Nanobody variants against a Clostridium pasteurianum DUF5659 protein

The target is the DUF5659 domain-containing protein of Clostridium pasteurianum BC1.

Target sequence: MDYVVTSERLKLYLFTLGFTYRQVPDRSGRQKYIWLFSKTDMLFDALTFFSQNKQRMIKIKKLQQNKHST

Starting nanobody, numbered sequentially along the chain: QVQLQESGGGTVQPGGSLKLSCSAAPETADYLRVSGWFRQAPGQEREFVAGIILSSGSPYYADSVKGRFTISRDNAMNAVYLQMNSVKAEDTAVYYCAADLFRHRGPSEDYFAYWGQGTQVTVSS

Predicted complex (target, then binder):
């Protein structure tokens, strides 16, 4: 059973962690390719960390910008 | 783990209306980017009904429900709704709420990471 990834950045992150994928054309035409990963608990843990870390980094950047303002 | 809770299922007469609701636990709702509805009749594969981009409220629909169903969201309540109008016998199914952490307009279950337990909708005279 597959999970569809539509972001190249997310695909590269997962691949770096050791997940493998199959690249297929996007039949919707919104983009050239989509990437299929096997659904596993490890995959969902990695997806969750990616999403939560992105939110955390946005908050950190805003706090750093506020500290540099006078 | 994200948990989605559906409500609003029940029995409705042909031509009638029913409104389904889906909510997510508050601790995970802020991470969701897309939500949608799927349905499964006995002996059938789970099929896409409608989806919504949560940031913009932009909806998309399966051809079989266009003009009859409306998906909407209420960000203050962390809720997504499916308004079912002009229902038909063919709409009888278990309806599942789905959601994902990443923005897309994917029309199949493979695009969605998180699922509710399902709510039964029965269209009968």
């Amino acid at each position: 059973m597959d999970y569809v990834v539509t972001s190249e950045r997310l695909k590269l992150y997962l691949f770096t962690l050791g997940f493998t994928y199959r690249q297929v054309p996007d039949r919707s035409g919104r983009q050239k390719y989509i990437w299929l990963f096997s659904k596993t608990d490890m995959l969902f843990d990695a997806l969750t960390f990616f999403s939560q870390n992105k939110q955390r980094m946005i908050k950190i950047k805003k706090l750093q910008q506020n500290k540099h303002s006078t | 783990q994200v948990q989605l809770q559906e409500s609003g299922g029940g029995t409705v007469q042909p031509g009638g209306s029913l409104k389904l609701s889906c909510s997510a636990a508050p601790e995970t709702a802020d991470y969701l980017r897309v939500s949608g509805w799927f349905r499964q009749a006995p002996g059938q594969e789970r099929e896409f009904v409608a989806g919504i981009i949560l940031s913009s409220g932009s909806p998309y629909y399966a051809d079989s429900v266009k003009g009859r169903f409306t998906i909407s969201r209420d960000n203050a309540m962390n809720a997504v709704y499916l308004q079912m109008n002009s229902v038909k016998a063919e709409d009888t199914a278990v309806y599942y709420c789905a959601a994902d952490l990443f923005r897309h307009r994917g029309p199949s279950e493979d695009y969605f990471a998180y699922w509710g337990q399902g709510t039964q909708v029965t269209v009968s005279s």

Every structure and outcome here is computed, so statements about binding are predictions and not measurements.

The first variant makes the replacements Tyr111→Trp and Ala113→Leu in the nanobody's CDR3, and the modelled interface is essentially unchanged. Trp111 rests on the target's Val4 and Thr6, as tyrosine does. Leu113 trades alanine's contact with target Phe44 for Tyr3 and Leu47, while nanobody Gln1 reaches Phe44 and the CDR3 backbone hydrogen-bonds to target Lys39. These contacts bring no net gain, and the starting design remains the current lead.

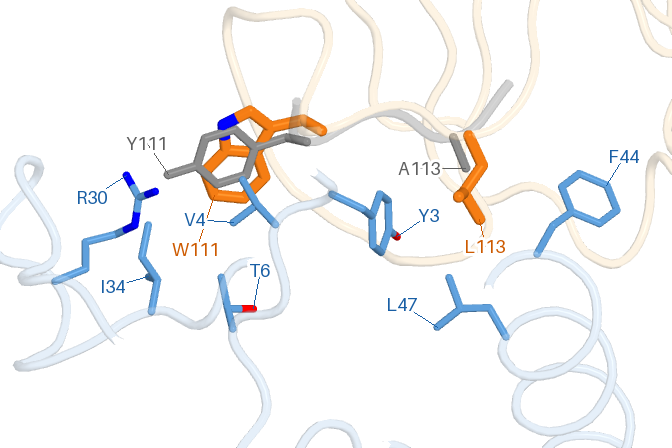
Tyr111→Trp and Ala113→Leu with target Tyr3, Val4, Thr6, Phe44 and Leu47, old side chains in gray, new ones in orange and target residues in blue. Dashes in these pictures mark polar contacts in a single prediction; the description keeps to bonds found in a majority of the models.

Pairing Phe102→Trp with Tyr111→Trp in CDR3 is expected to hurt badly. In the current lead, Phe102 lies against a hydrophobic patch formed by target Leu10, Leu47 and Phe50. The variant cannot be placed reliably. Since Trp111 is tolerated in the previous variant, the larger ring at 102 may be the difficulty in this setting.

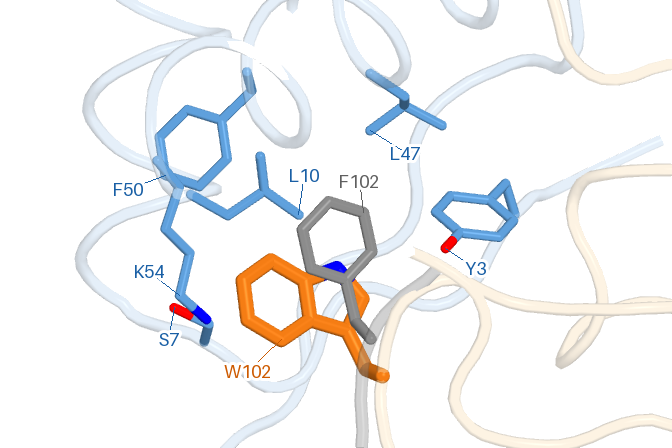
Phe102→Trp with target Leu10, Leu47 and Phe50.

With Tyr31→Phe in CDR1 and Leu101→Phe and Phe102→Ile in CDR3, the modelled interface deteriorates sharply. Position 31 loses a hydroxyl beside the target's polar Gln52 and Gln55, position 101 grows beside target Ser51, and the hydrophobic patch loses its aromatic partner. No dependable arrangement emerges to show which matters most.

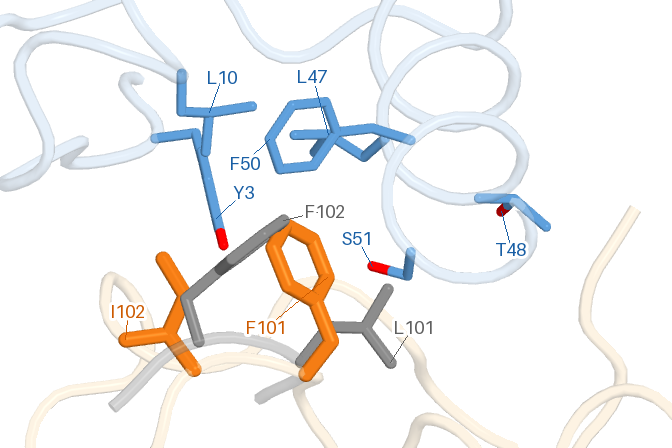
Phe102→Ile and Leu101→Phe with target Leu10, Leu47, Phe50 and Ser51.

The CDR3 combination Leu101→Pro, Asp110→Ser and Phe112→Ser is expected to hurt. In the current lead, Asp110 sits against target Asp2 and pairs its backbone with Val4, while Phe112 only grazes target Tyr3 and Lys39. The variant's placement is uncertain. Proline restricts the backbone and Ser112 removes a large ring, and either could unsettle the loop.

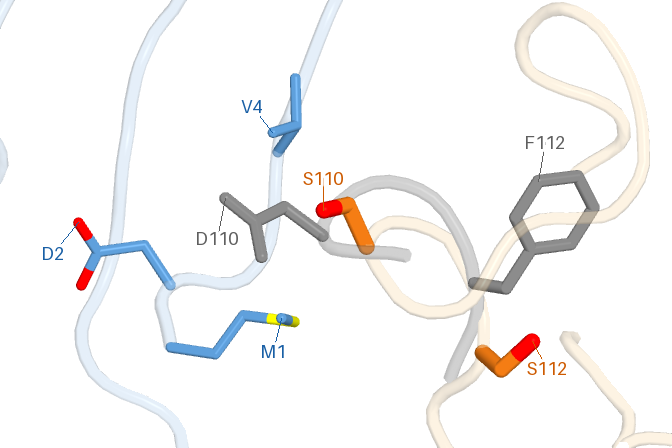
Asp110→Ser and Phe112→Ser with target Met1, Asp2 and Val4.

For Tyr31→Glu, Asp110→Tyr and Tyr111→Leu, the modelled interface deteriorates greatly. The replacements take rings away from target Gln52 and Gln55 and from Val4 and Thr6, and add one beside the backbone pairing with Val4. Without a trustworthy model of the complex, their effects cannot be separated.

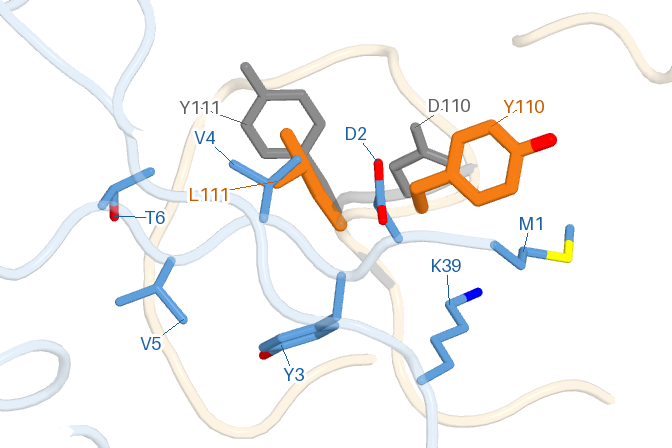
Tyr111→Leu and Asp110→Tyr overlaid on the earlier pose, with target Asp2, Val4 and Thr6.

Leu101→Val together with Asp110→Gly is expected to hurt, and the nanobody finds no clear position. Valine has less reach toward target Ser51. Glycine can still make backbone hydrogen bonds, but its flexibility may loosen the stretch that pairs with target Val4.

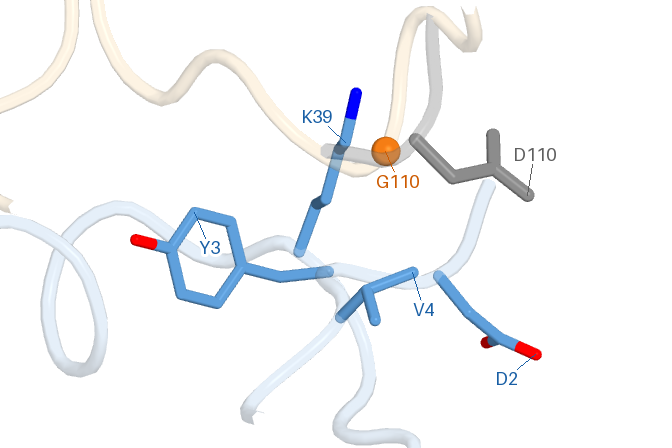
Asp110→Gly with target Asp2, Tyr3 and Val4.

The modelled interface deteriorates severely with Arg33→Gly in CDR1 and Tyr111→Phe and Tyr114→Phe in CDR3. Phe114 lacks the hydroxyl with which tyrosine can hydrogen-bond to target Thr48, and Phe111 loses its hydroxyl near Val4 and Thr6. Arg33 only brushes target Gln55, though glycine there could alter the loop. The resulting complex is too uncertain to assign a cause.

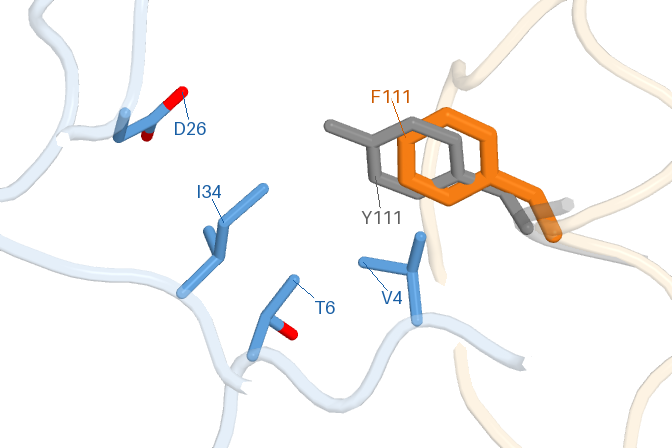
Tyr111→Phe with target Val4 and Thr6.

A variant with Phe102→Gly and Phe112→Pro is expected to hurt a great deal. It has no well-defined placement. Glycine leaves no side chain to cover target Leu10, Leu47 and Phe50, and proline may distort the backbone near target Lys39.

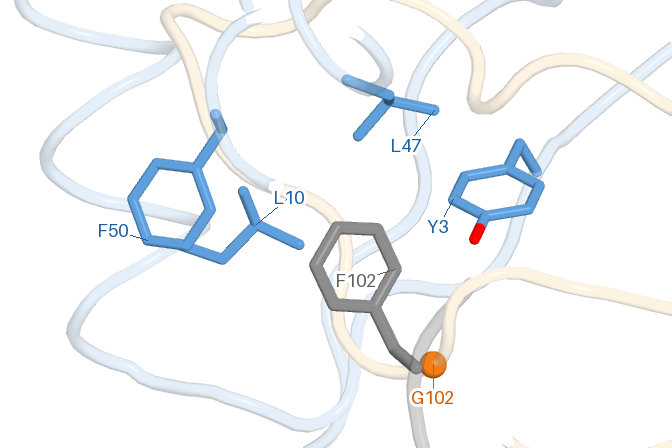
Phe102→Gly overlaid on the earlier pose, with target Leu10, Leu47 and Phe50.

With Tyr31→Arg and Asp110→Ser, the modelled interface improves. Arg31 keeps the contacts with target Gln52 and Gln55. Ser110 preserves the backbone pairing with target Val4 and adds a hydrogen bond to the backbone of Asp2. Removing a negative charge beside that aspartate plausibly helps, although Arg31 may share the credit. The earlier loss with Ser110 may therefore stem from Pro101 or Ser112. This variant becomes the current lead.

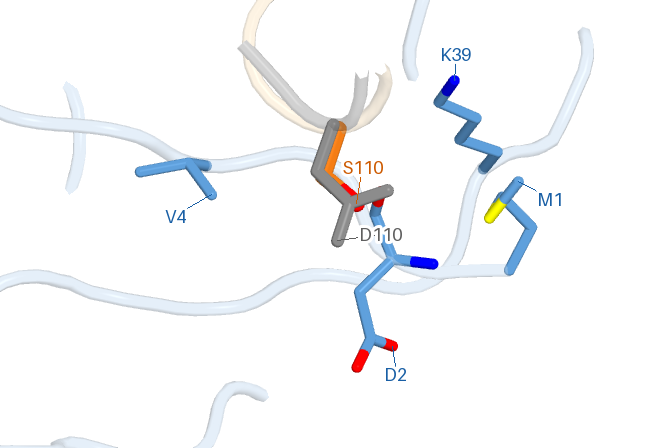
Asp110→Ser with target Met1, Asp2 and Val4.

Adding Asp100→Phe, Arg105→Asn and Tyr111→Ile in CDR3 is expected to hurt heavily. Asn105 removes a positive charge that lies near the target's Arg30, but Phe100 cannot reproduce aspartate's hydrogen bond to target Tyr3, and Ile111 withdraws the ring from Val4. Those losses may outweigh any relief, though no reliable structure confirms it.

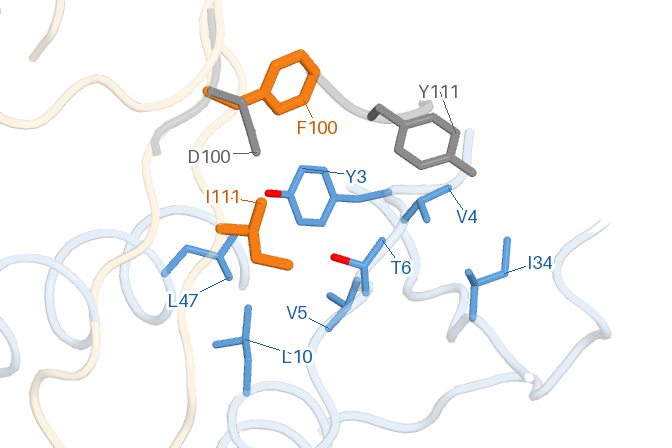
Tyr111→Ile and Asp100→Phe overlaid on the earlier pose, with target Tyr3 and Val4.

When Asp30→Ser in CDR1 accompanies Phe102→Trp, the modelled interface deteriorates markedly. Ser30, like aspartate, hardly meets target Gln55. Trp102 covers the same Leu10, Leu47 and Phe50, and nanobody Ala113 gains contact with target Tyr3. The contacts do not explain the drop.

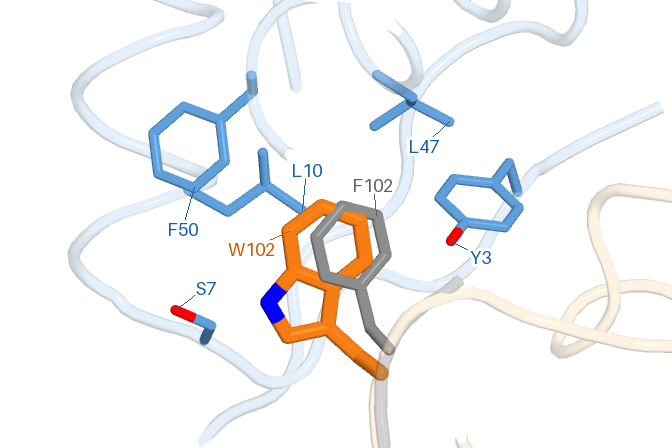
Phe102→Trp with target Tyr3, Leu10, Leu47 and Phe50.

Phe102→Leu, Ser110→Arg and Phe112→Pro are together expected to hurt considerably. Leucine offers the target's hydrophobic patch less surface, arginine replaces the compact hydrogen-bonding group beside target Asp2, and proline constrains the loop. The nanobody's position becomes doubtful, and there is no sign that an opposite charge near Asp2 compensates.

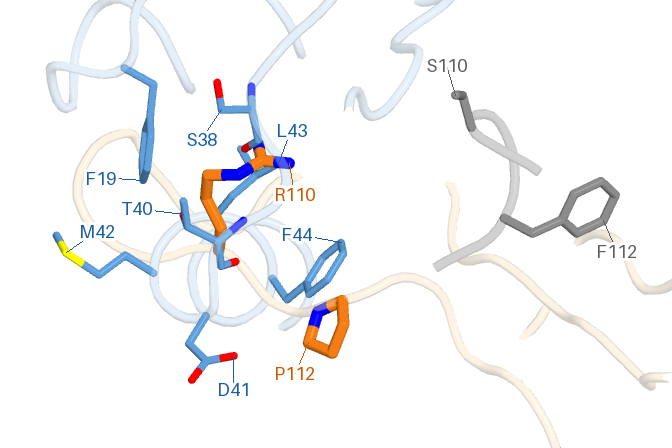
Ser110→Arg and Phe112→Pro overlaid on the earlier pose, with target Asp41, Met42 and Phe44.

Under Ser110→Asn, Tyr111→Val and Phe112→Tyr, the modelled interface deteriorates steeply, with no convincing placement. All three lie in the stretch running along target Asp2 to Val4. Asparagine may not match serine's hydrogen-bond geometry, and valine offers Val4 much less surface than tyrosine.

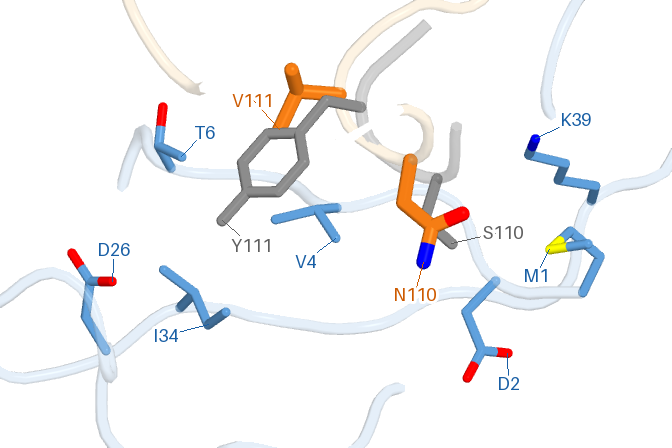
Ser110→Asn and Tyr111→Val with target Asp2, Val4 and Thr6.

The combination of Asp30→Ser, Phe102→Trp and Ala113→Leu is expected to help. Ser30 now hydrogen-bonds to target Gln55, Trp102 covers the hydrophobic patch, and Leu113 extends from target Phe44 to Tyr3 and Leu47. Nanobody Arg31 exchanges its Gln55 contact for a hydrogen bond to target Ser51. The backbone of nanobody Phe112 bonds to target Lys39, and Tyr114 settles on target Phe44.

Only Leu113 distinguishes this variant from the unfavorable Ser30 and Trp102 pair, so it makes the difference in this background. Because it brings no gain alongside Trp111, its value seems to depend on its partners, perhaps Trp102, which also touches target Leu47. All three replacements enter the current lead.

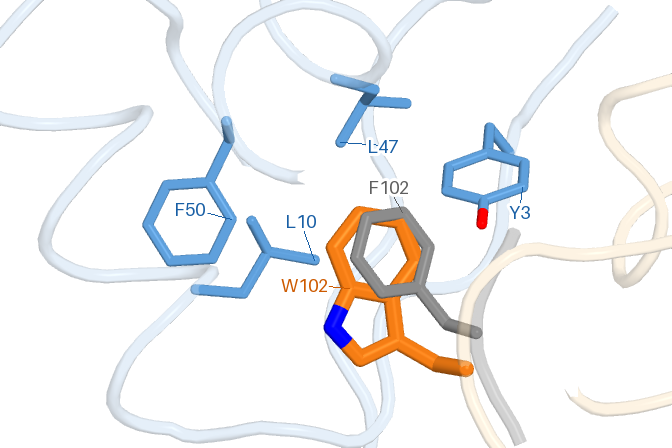
Phe102→Trp with target Tyr3, Leu10, Leu47 and Phe50.

With Asp100→Glu and Leu101→Met, the modelled interface deteriorates substantially. Glu100 retains the hydrogen bond to target Tyr3, and Met101 spreads from target Ser51 to Leu47 and Thr48. Nanobody His104 also reaches target Thr6, and Arg31 regains Gln55. The contacts give no reason for the loss, and show that touching more of the target need not favor a design.

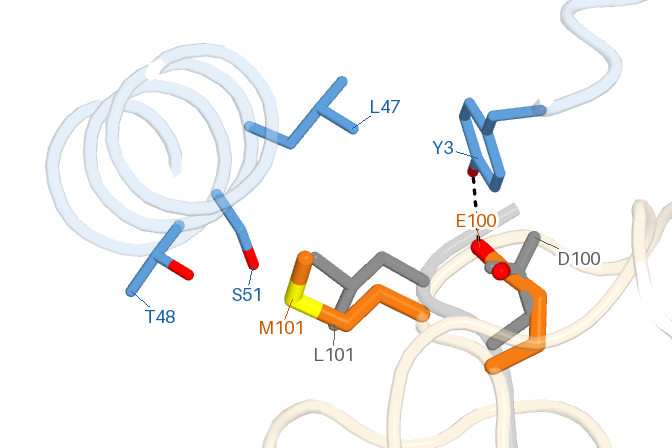
Leu101→Met and Asp100→Glu with target Tyr3, Leu47, Thr48 and Ser51.

Ser30→Val, Asp100→Asn and Leu101→Phe are expected to hurt strongly. Valine has no hydroxyl for target Gln55, asparagine removes the charge from Tyr3's hydrogen-bond partner, and phenylalanine may crowd Ser51. These remain possibilities, since the variant yields no credible arrangement.

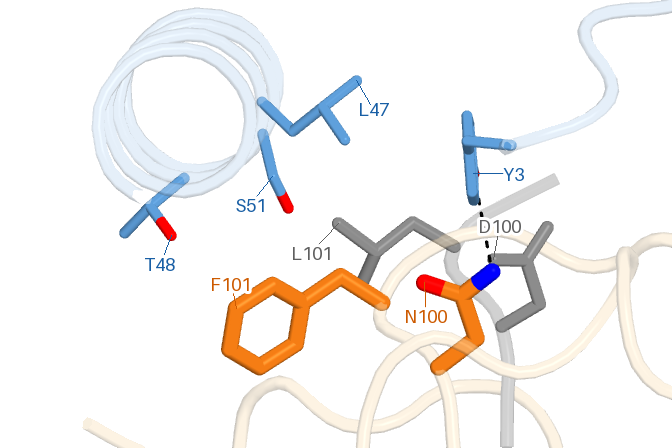
Leu101→Phe and Asp100→Asn with target Tyr3, Leu47 and Ser51.

On making Arg31→Ile, Trp102→Phe and Leu113→Ala, the modelled interface deteriorates by a wide margin. Ile31 lies against target Ser51, Gln52 and Gln55 but loses the hydrogen bond to Ser51. Phe102 keeps the same partners, while Ala113 no longer reaches target Leu47 and nanobody Tyr114 leaves target Phe44. Leu101 picks up Leu47, apparently without making up for the lost hydrogen bond and thinner packing.

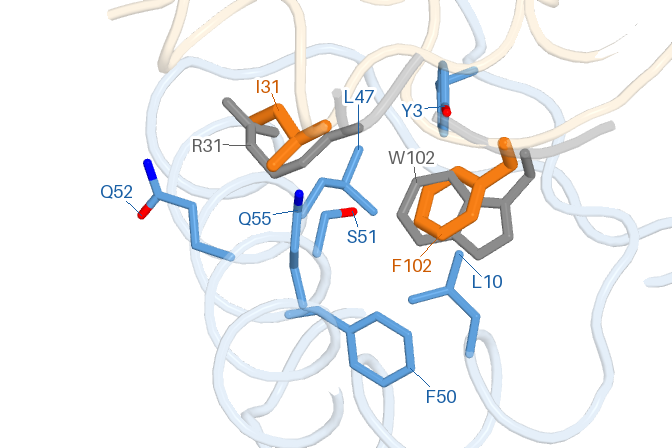
Trp102→Phe and Arg31→Ile with target Leu10, Leu47, Phe50, Ser51 and Gln52.

The pair Ser110→Thr and Phe112→Arg is expected to hurt severely. The nanobody moves to a different pose, losing the hydrogen bonds from position 110 to target Asp2 and Val4 and from position 112 to Lys39. Thr110 has no stable partner, and Arg112 merely skims target Leu12. Threonine's branching or the exchange of a ring for a charge could be responsible.

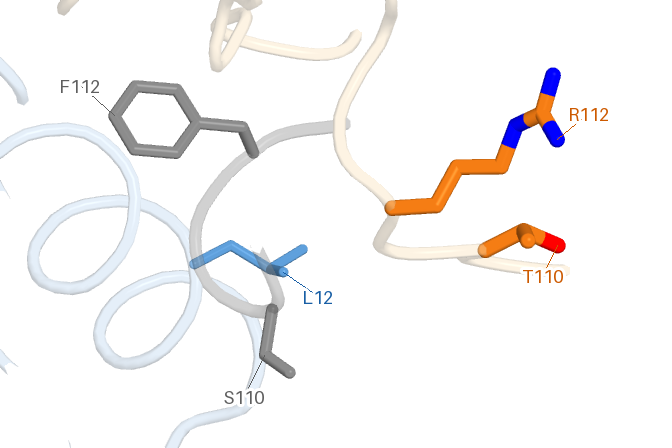
Ser110→Thr and Phe112→Arg, with the earlier nanobody overlaid on the new pose, beside target Leu12.

With Gly106→Ser and Pro107→Arg in CDR3, the modelled interface improves. Neither position has a lasting target contact before or after. However, nanobody Arg105 no longer lies against the target's Arg30, so a reshaped loop may be easing repulsion between like charges. Both replacements are kept.

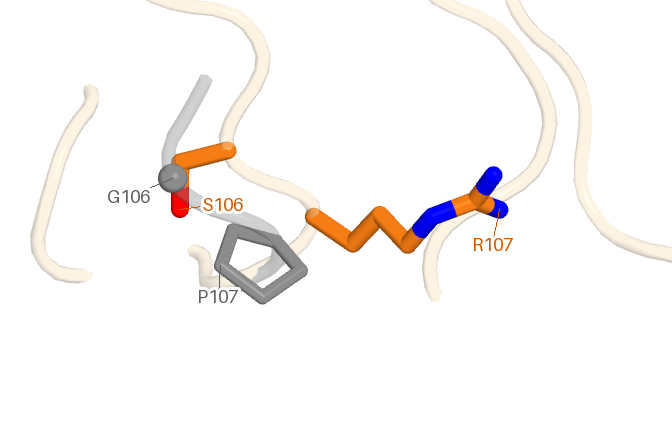
Gly106→Ser and Pro107→Arg, with no target residue close enough to be drawn.

This variant is the best overall, carrying Asp30→Ser, Tyr31→Arg, Phe102→Trp, Gly106→Ser, Pro107→Arg, Asp110→Ser and Ala113→Leu. It is predicted to be far better than the start, although confidence in its interface is only moderate.

Final nanobody: QVQLQESGGGTVQPGGSLKLSCSAAPETASRLRVSGWFRQAPGQEREFVAGIILSSGSPYYADSVKGRFTISRDNAMNAVYLQMNSVKAEDTAVYYCAADLWRHRSRSESYFLYWGQGTQVTVSS

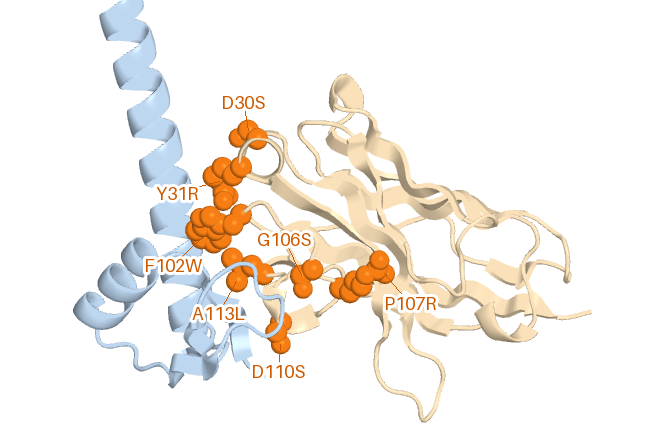
The final complex, with the target in pale blue, the nanobody in pale orange and side chains that differ from the start as orange spheres.

The predictions favor an interface carried mainly by CDR3. The target's hydrophobic surface suits an aromatic residue at nanobody position 102, over Leu10, Leu47 and Phe50, and leucine at 113, against Tyr3, Phe44 and Leu47. Tryptophan at 102 is favored only in company with that leucine. Along the target's N-terminal strand, the preferred nanobody residues are a small, neutral serine at 110, hydrogen-bonding to Asp2 and Val4, a large polar aromatic at 111 over Val4, and aspartate at 100 for Tyr3. Phe112 supplies a backbone bond to target Lys39.

Along the target's helix, the models favor nanobody Tyr114 for Phe44 and Thr48, Leu101 against Ser51, and Arg31 as a hydrogen-bond donor to Ser51. They argue against like charges near target Asp2 and Arg30, against stripping the rings from nanobody positions 102 and 111, and against replacing Asp100, Leu101 or Phe112. Because every variant changes several residues, these preferences are firmer for combinations than for any single side chain.